Side-chain changes in a minibinder against a bacterial N-acetyltransferase domain

The binder covers a surface of a bacterial N-acetyltransferase domain-containing protein made up of two helices, the loops beside them and a small part of a strand. The loops are rich in arginine, while the helices offer a mixture of aromatic, aliphatic, small and charged residues.

Target sequence: MTSDDLQLRRAEKSDADEIFALAREFAVSFRPERPPFDAALPHLLENEDAFLMVATVDGTVRGYLLGFTHLTLFANGRVAWVEEAMIENAYRRHGLGRRLLEEFETWARSRDAGYVALATRRAAEFYGALGYEVSATYYRKMLR

Starting binder, 64 residues: MSKKLAQVIYGMQDFFSDDEDLKEFYKELMEKSNGKYAGLTLEDFKEAVDYFDENPEELEELLQ

Modelled complex:
């Protein structure tokens, strides 16, 4: 299997079933539910500060990346954040994550973002090798 | 296998597809790791990657 038929494109409403399936496969701490997913997706697709891209192989969605830009006061403008990156397990080692992250970084630069940031529980050493620096510990408080 | 190397392999599985990619990443890893992986050869790295490609459940267990 090569990536010859690999295509990157912005997500569309018709991708909802396949994106939802990937979100369900990836989730560990949460279980995605379809009604809130359906409520959120149109807003993500229309938000100019959101980036939702799919990677397709032979026309089937095998991965996606959701990220954002936002303004800051402390960083003199926009910064970018990778919120979710999901690759179907069977399509790991096919370069999908690299392609998706490269497209996000390109978009973030086009938005004049000063940096790209993410949180990772299981790949910190990998992102370090890609040039990401540890900046701060990520803390989460559940609000329900 | 250390948890740090497992984290490297886990992350790269989304990213890289062939041996040339792995060679370039290995060079970057060794350059930027500040000696963390001293003694790890390219062949050792490739063997670890191949092992976890064939045994993904063991990688998952190391990263719990």
């Amino acid at each position: 299997m090569t990536s010859d038929d690999l295509q990157l494109r912005r997500a569309e409403k018709s991708d909802a079933d396949e994106i939802f399936a990937l979100a369900r496969e990836f989730a560990v701490s949460f279980r995605p539910e379809r009604p809130p997913f359906d409520a959120a997706l149109p807003h993500l697709l229309e938000n100019e500060d959101a980036f939702l891209m799919v990677a397709t192989v032979d026309g089937t969605v095998r991965g996606y990346l959701l990220g954002f830009t936002h303004l800051t006061l402390f960083a003199n403008g926009r910064v970018a954040w990778v919120e979710e990156a999901m690759i179907e397990n069977a399509y790991r080692r096919h370069g999908l994550g690299r392609r998706l992250l490269e497209e996000f970084e390109t978009w973030a630069r086009s938005r004049d973002a000063g940096y790209v940031a993410l949180a990772t529980r299981r790949a910190a050493e990998f992102y370090g090798a890609l040039g990401y620096e540890v900046s701060a510990t990520y803390y989460r408080k559940m609000l329900r | 296998m250390s948890k740090k190397l497992a984290q490297v392999i886990y992350g790269m599985q989304d990213f890289f597809s062939d041996d040339e990619d792995l060679k370039e990443f290995y060079k970057e890893l060794m350059e930027k790791s500040n000696g963390k992986y001293a003694g790890l050869t390219l062949e050792d790295f490739k063997e670890a990657v191949d092992y976890f490609d064939e045994n993904p459940e063991e990688l998952e267990e190391l990263l719990q």

Every structure here is computed, and every statement about binding is a prediction drawn from a modeled interface rather than a measurement. All changes are in the binder. Each variant is made from and compared with the parent, the best design up to that point. The first parent is the starting binder, which the model cannot place on the target with confidence.

1. Engineered into the parent, F15S, S17D and F25W are predicted to loosen binding. They remove an aromatic ring from the binder's helix 1, add a negative charge to the following loop and enlarge a ring in helix 2. Neither design has a reliable placement, so contacts cannot explain the result, and the changes are dropped.

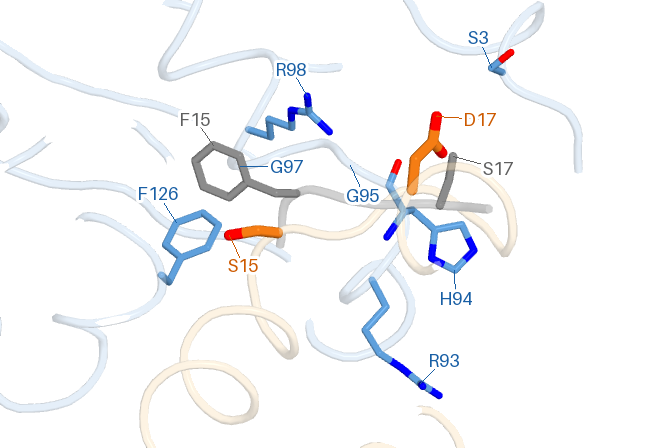
F15S and S17D near target Arg93, His94, Arg98 and Phe126, with old side chains in gray, new ones in orange and target residues in blue. Here and below, any dashes link polar atoms that lie close in one sampled model; the text follows the consensus of the predictions, so the two can differ.

2. For Q13M, D53L and L63W, the prediction is reduced binding. The binder's helices 1 and 3 each trade a polar side chain for a nonpolar one, and helix 4 gains a bulky ring. The binding mode remains uncertain, and no single change can be blamed. The parent stays.

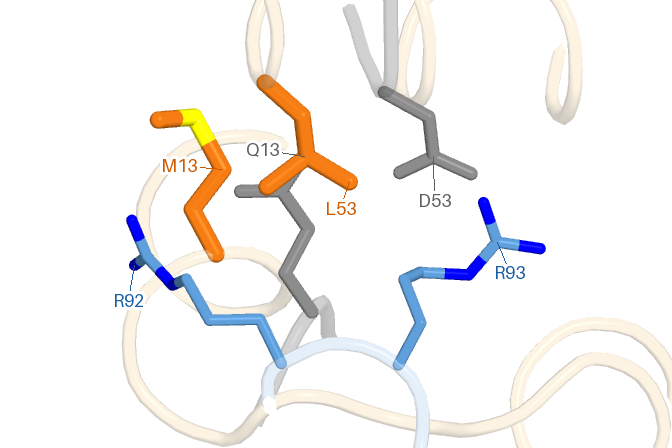
Q13M and D53L with target Arg92 and Arg93.

3. With Q13L, predicted binding comes out about equal to the parent's. The new leucine in helix 1 does have a defined position, lying against target Arg92 and Arg93 and forming a backbone-to-backbone hydrogen bond with Arg93. These contacts bring no clear advantage over the parent, and the change is not kept.

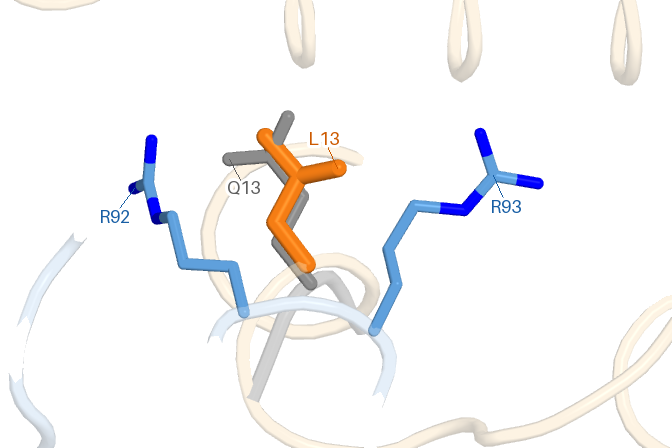
Q13L with target Arg92 and Arg93.

4. Introduced together, M12A and K32R are predicted to tighten binding. Where the parent has no dependable placement, binder Ala12 in helix 1 now rests on target Phe126. Binder Arg32 in helix 2 lies over target Ala129 and Gly131 and hydrogen-bonds to the Ala129 backbone. The smaller alanine may let helix 1 approach more closely, and arginine is well suited to reaching an exposed carbonyl, but their contributions cannot be separated. Both are carried forward.

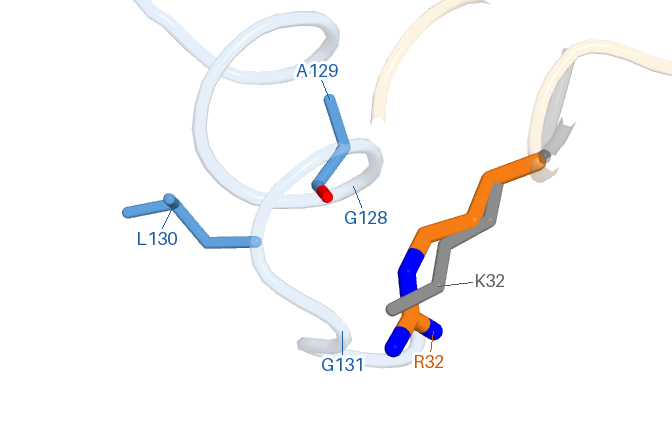
K32R with target Gly128, Ala129, Leu130 and Gly131.

5. The prediction for Q13L, made in this new parent, is enhanced binding. Binder Gln13 contacts and hydrogen-bonds to target Arg92. Leucine gives up that bond, keeps the backbone bond to target Arg93 and lies against both arginines, while binder Ala12 loses its contact with target Phe126. An arginine has a hydrocarbon stem beneath its charged tip, and covering two such stems may be worth more than one exposed hydrogen bond. The contrast with variant 3 suggests that the benefit depends on the rest of the binder. Leu13 is kept.

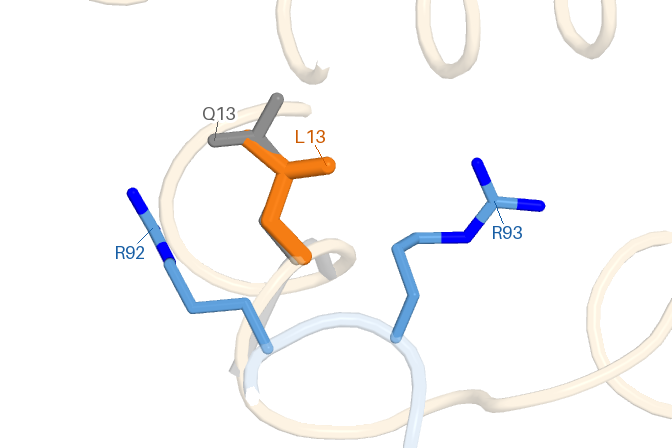
Q13L with target Arg92 and Arg93.

6. With D14L, computed binding comes out stronger than for the parent. Binder Asp14, in helix 1, touches target Ile87 and forms a salt bridge with Arg92. Leucine contacts both residues and preserves the backbone hydrogen bond to target Gly97. Elsewhere, binder Gln7 gains a bond to the backbone of target Ala124, and binder Tyr10 loses its backbone bond to target Arg92. A nonpolar neighbor probably suits Ile87 better than a carboxylate, which is costly to strip of water. The change joins the parent.

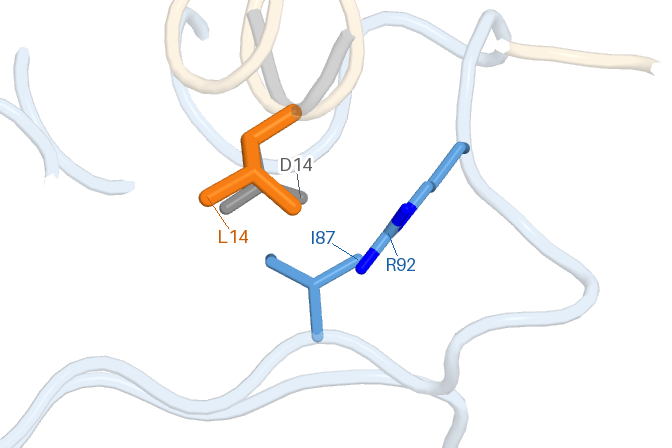
D14L with target Ile87 and Arg92.

7. Placed in the parent, R32F is predicted to preserve binding. The arginine's hydrogen bond to target Ala129 and its contact with Gly131 disappear, and the ring spreads over target Glu125, Gly128 and Ala129. Binder Leu29 also leaves Ala129, while binder Gln7 gains a bond to the backbone of target Arg121. The new contacts appear roughly to offset the lost ones, and Arg32 stays.

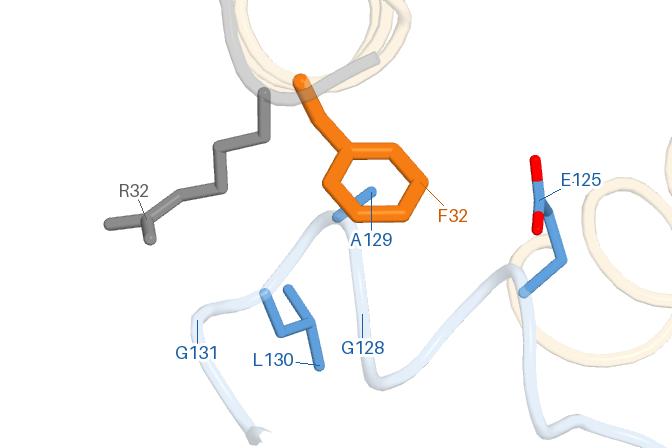
R32F with target Glu125, Gly128, Ala129 and Gly131.

8. For V8M, L14K and D53G, the prediction is greatly reduced binding. Binder Met8 touches target Glu125 as valine does. Lys14 keeps target Ile87 and bonds to the Ala85 backbone, but loses Arg92. Gly53, in helix 3, gives up the aspartate's contact with target Arg93, which binder Asp19 and Leu22 now approach. A positive charge beside Ile87 and Arg92 is plausibly unfavorable, and glycine tends to destabilize a helix, though neither effect is isolated. The variant is discarded.

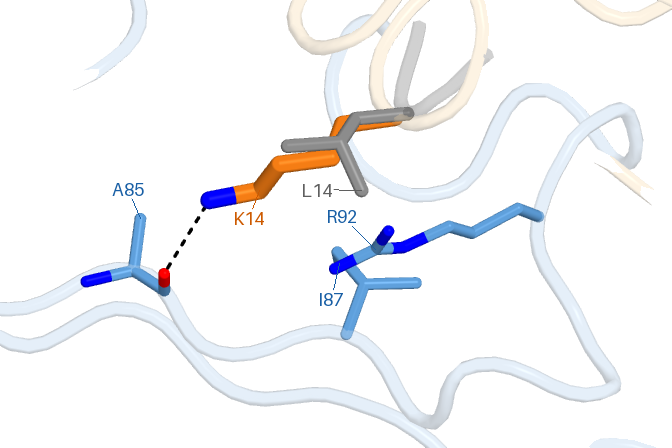
L14K with target Ala85, Ile87 and Arg92.

9. With Q7R, Y10H and F16R, predicted binding comes out far weaker than for the parent. Before the changes, binder Gln7 bonds to the backbone of target Ala124 and Glu125, binder Tyr10 lies against target Arg92 and Arg122, and binder Phe16 rests on target Arg98 and Phe126. Afterward the model no longer finds a convincing pose. Two added arginines facing an arginine-rich surface offer a likely explanation, but three sets of contacts are disturbed at once. None of the changes is kept.

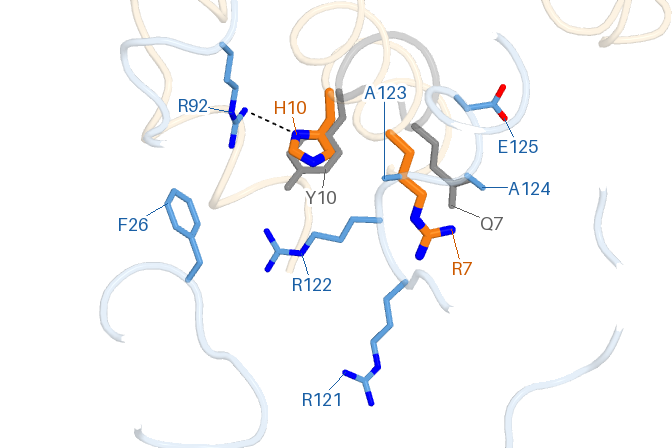
Q7R and Y10H with target Arg92, Arg122, Ala124 and Glu125.

10. Built into the parent, S17A, A48L and P56D are predicted to tighten binding. Binder Ala17 touches target His94 just as serine does, and position 48 in helix 3 has no lasting target contact in either form. In helix 4, Pro56 only grazes target Arg92, whereas Asp56 forms a salt bridge with it. Binder Tyr10 leaves Arg92 and gains a hydrogen bond to target Arg122, and binder Phe15 gains a backbone bond to target Arg98. The salt bridge is an attractive explanation, but the credit belongs to the set, and all three are carried forward.

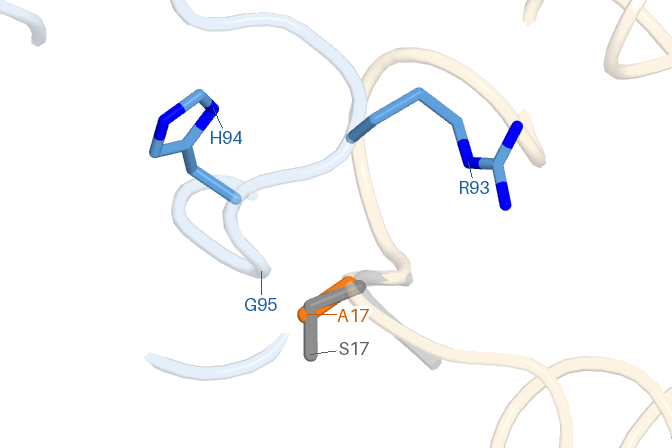
S17A with target Arg93, His94 and Gly95.

11. The predicted effect of Q7E, L14I and R32E is reduced binding. Binder Glu7 and Ile14 reproduce the contacts of the residues they replace. Binder Glu32 keeps target Ala129 but loses Gly131, and binder Tyr10 trades its hydrogen bond to target Arg122 for contact with Arg92. Glutamate may be a poor match for the carbonyls at the end of the target helix, or isoleucine may fit less snugly than leucine. The modest shifts in contacts do not decide the matter, and the parent stands.

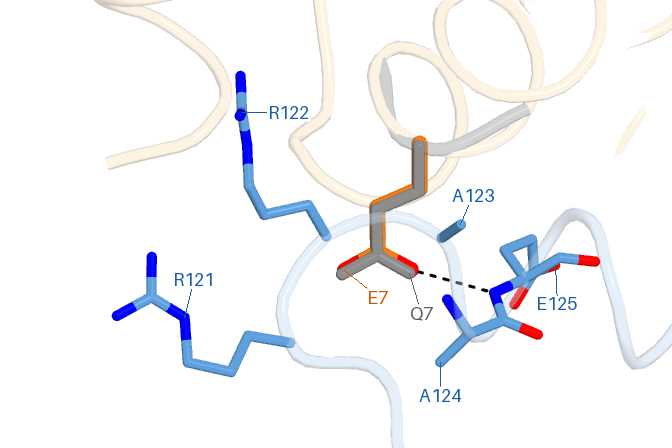
Q7E with target Arg121, Arg122, Ala123, Ala124 and Glu125.

12. With L63N, modeled binding comes out weaker than for the parent. Leu63, in helix 4, merely brushes target Arg122, while asparagine lies against it and bonds to its backbone. However, the salt bridges from binder Asp56 to target Arg92 and from binder Glu60 to target Arg122 both vanish, as does the backbone bond between binder Phe15 and target Arg98. These losses seem to outweigh the local gain and a new backbone bond from binder Phe16 to target Arg93. Leu63 stays.

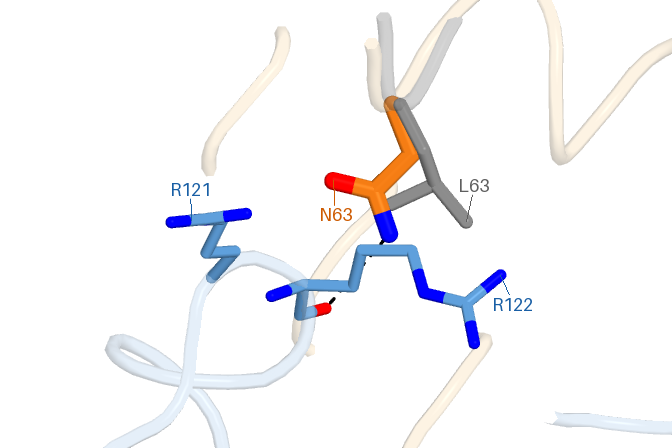
L63N with target Arg121 and Arg122.

13. Engineered into the parent alone, Q7E is predicted to preserve binding. Like glutamine, the binder's glutamate touches target Arg122, Ala123 and Glu125 and bonds to the backbone of Ala124 and Glu125. Both side chains offer an oxygen that can accept bonds from the amides at the start of a helix. Binder Tyr10 loses its bond to target Arg122 at little apparent cost. The loss in variant 11 therefore probably involves L14I, R32E or the combination. Gln7 is retained.

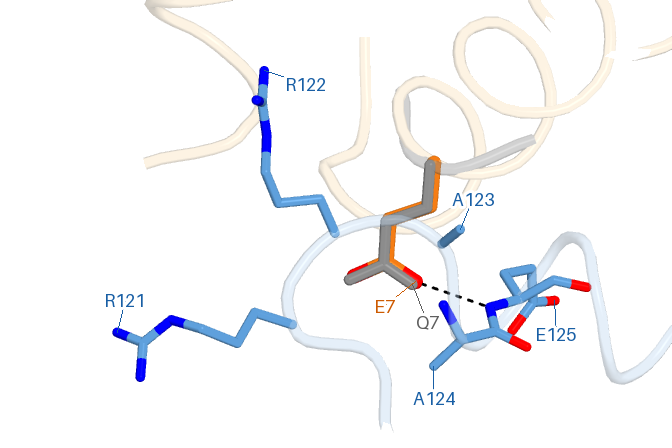
Q7E with target Arg122, Ala123, Ala124 and Glu125.

14. For V8I, the prediction is essentially unchanged binding. Valine and isoleucine in helix 1 both rest against target Glu125, and the extra carbon finds no new partner. The parent keeps Val8.

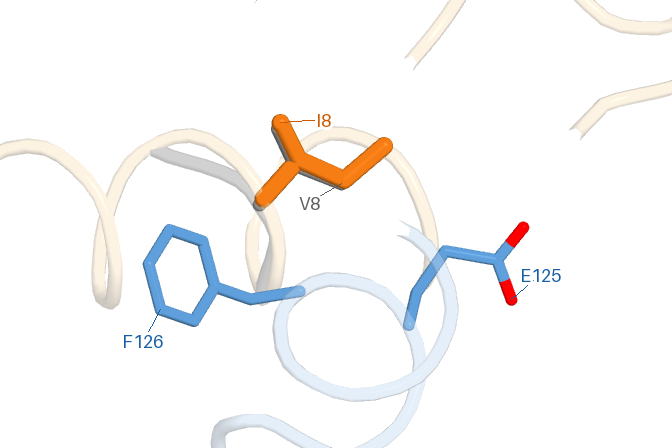
V8I with target Glu125 and Phe126.

15. With F15Q, predicted binding comes out weaker than for the parent. Binder Phe15, in helix 1, sits among target Gly97, Arg98, Leu101, Phe126, Tyr127 and Leu130. Glutamine keeps the backbone bond to Arg98 and adds a hydrogen bond to Tyr127, but no longer reaches either leucine. Binder Glu24 also gains a salt bridge with target Arg98. The polar gains evidently do not repay the loss of a ring from a largely hydrophobic pocket, and Phe15 stays.

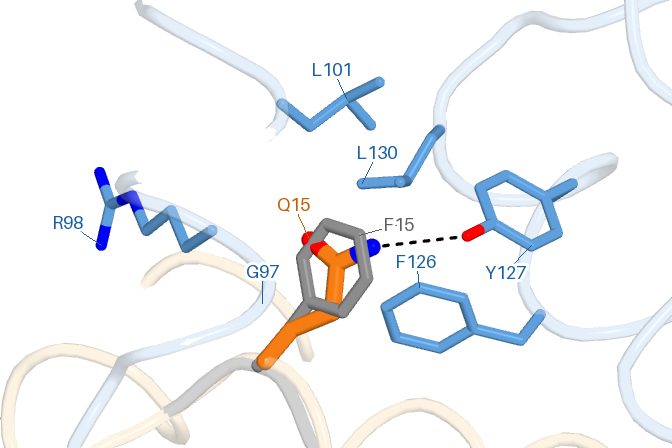
F15Q with target Gly97, Arg98, Leu101, Phe126, Tyr127 and Leu130.

16. Introduced into the parent, Y10R is predicted to loosen binding greatly. Binder Tyr10 lies against target Arg122 and hydrogen-bonds to it, whereas arginine loses both interactions and sits close to the like charge of target Arg92. Binder Lys3 similarly ends up near Arg122. Binder Gln7 loses its bonds to the backbone of target Ala124 and Glu125, and binder Phe15 loses contact with target Tyr127. Repulsion probably displaces helix 1, and new contacts from helix 2 do not compensate. The change is rejected.

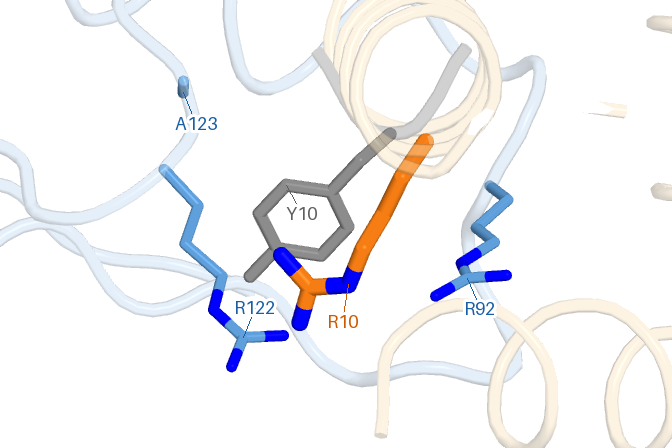
Y10R with target Arg92, Arg122 and Ala123.

The best design is variant 10, which carries M12A, Q13L, D14L, S17A, K32R, A48L and P56D. It is predicted to bind far better than the starting binder, and its interface is modeled with confidence.

Final binder: MSKKLAQVIYGALLFFADDEDLKEFYKELMERSNGKYAGLTLEDFKELVDYFDENDEELEELLQ

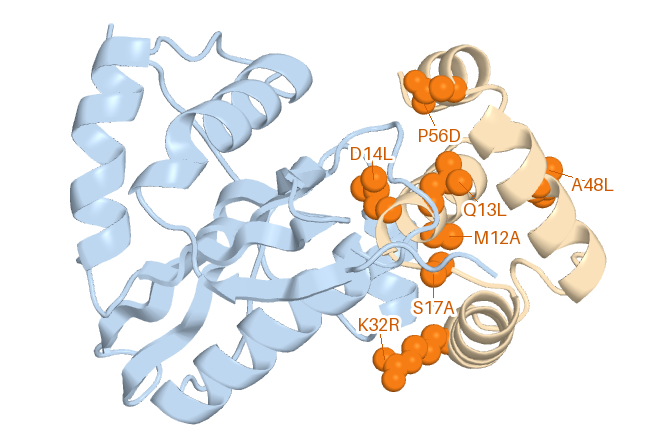
The final complex, with the target in pale blue, the binder in pale orange and the side chains that differ from the start as orange spheres.

The predictions favor a binder whose helix 1 carries the center of the interface with nonpolar side chains. They favor phenylalanine at binder position 15, in the pocket lined by target Leu101, Phe126, Tyr127 and Leu130, and leucines at 13 and 14, against target Ile87, Arg92 and Arg93. Binder Phe16 and Phe25 extend this patch over target Phe126, though neither is tested alone. Tyrosine suits binder position 10, beside target Arg122, and glutamine or glutamate at 7 can accept bonds from the target backbone. Position 8 takes valine or isoleucine, and position 32 arginine or phenylalanine.

Around this center, the favored design pairs opposite charges: binder Asp50, Asp56 and Glu60 meet target Arg93, Arg92 and Arg122, respectively, and binder Lys36 meets target Glu125. The predictions argue against positive charge near the target's arginines, most clearly at binder position 10, against a polar replacement for binder Phe15, and against gaining a peripheral hydrogen bond at the expense of established salt bridges.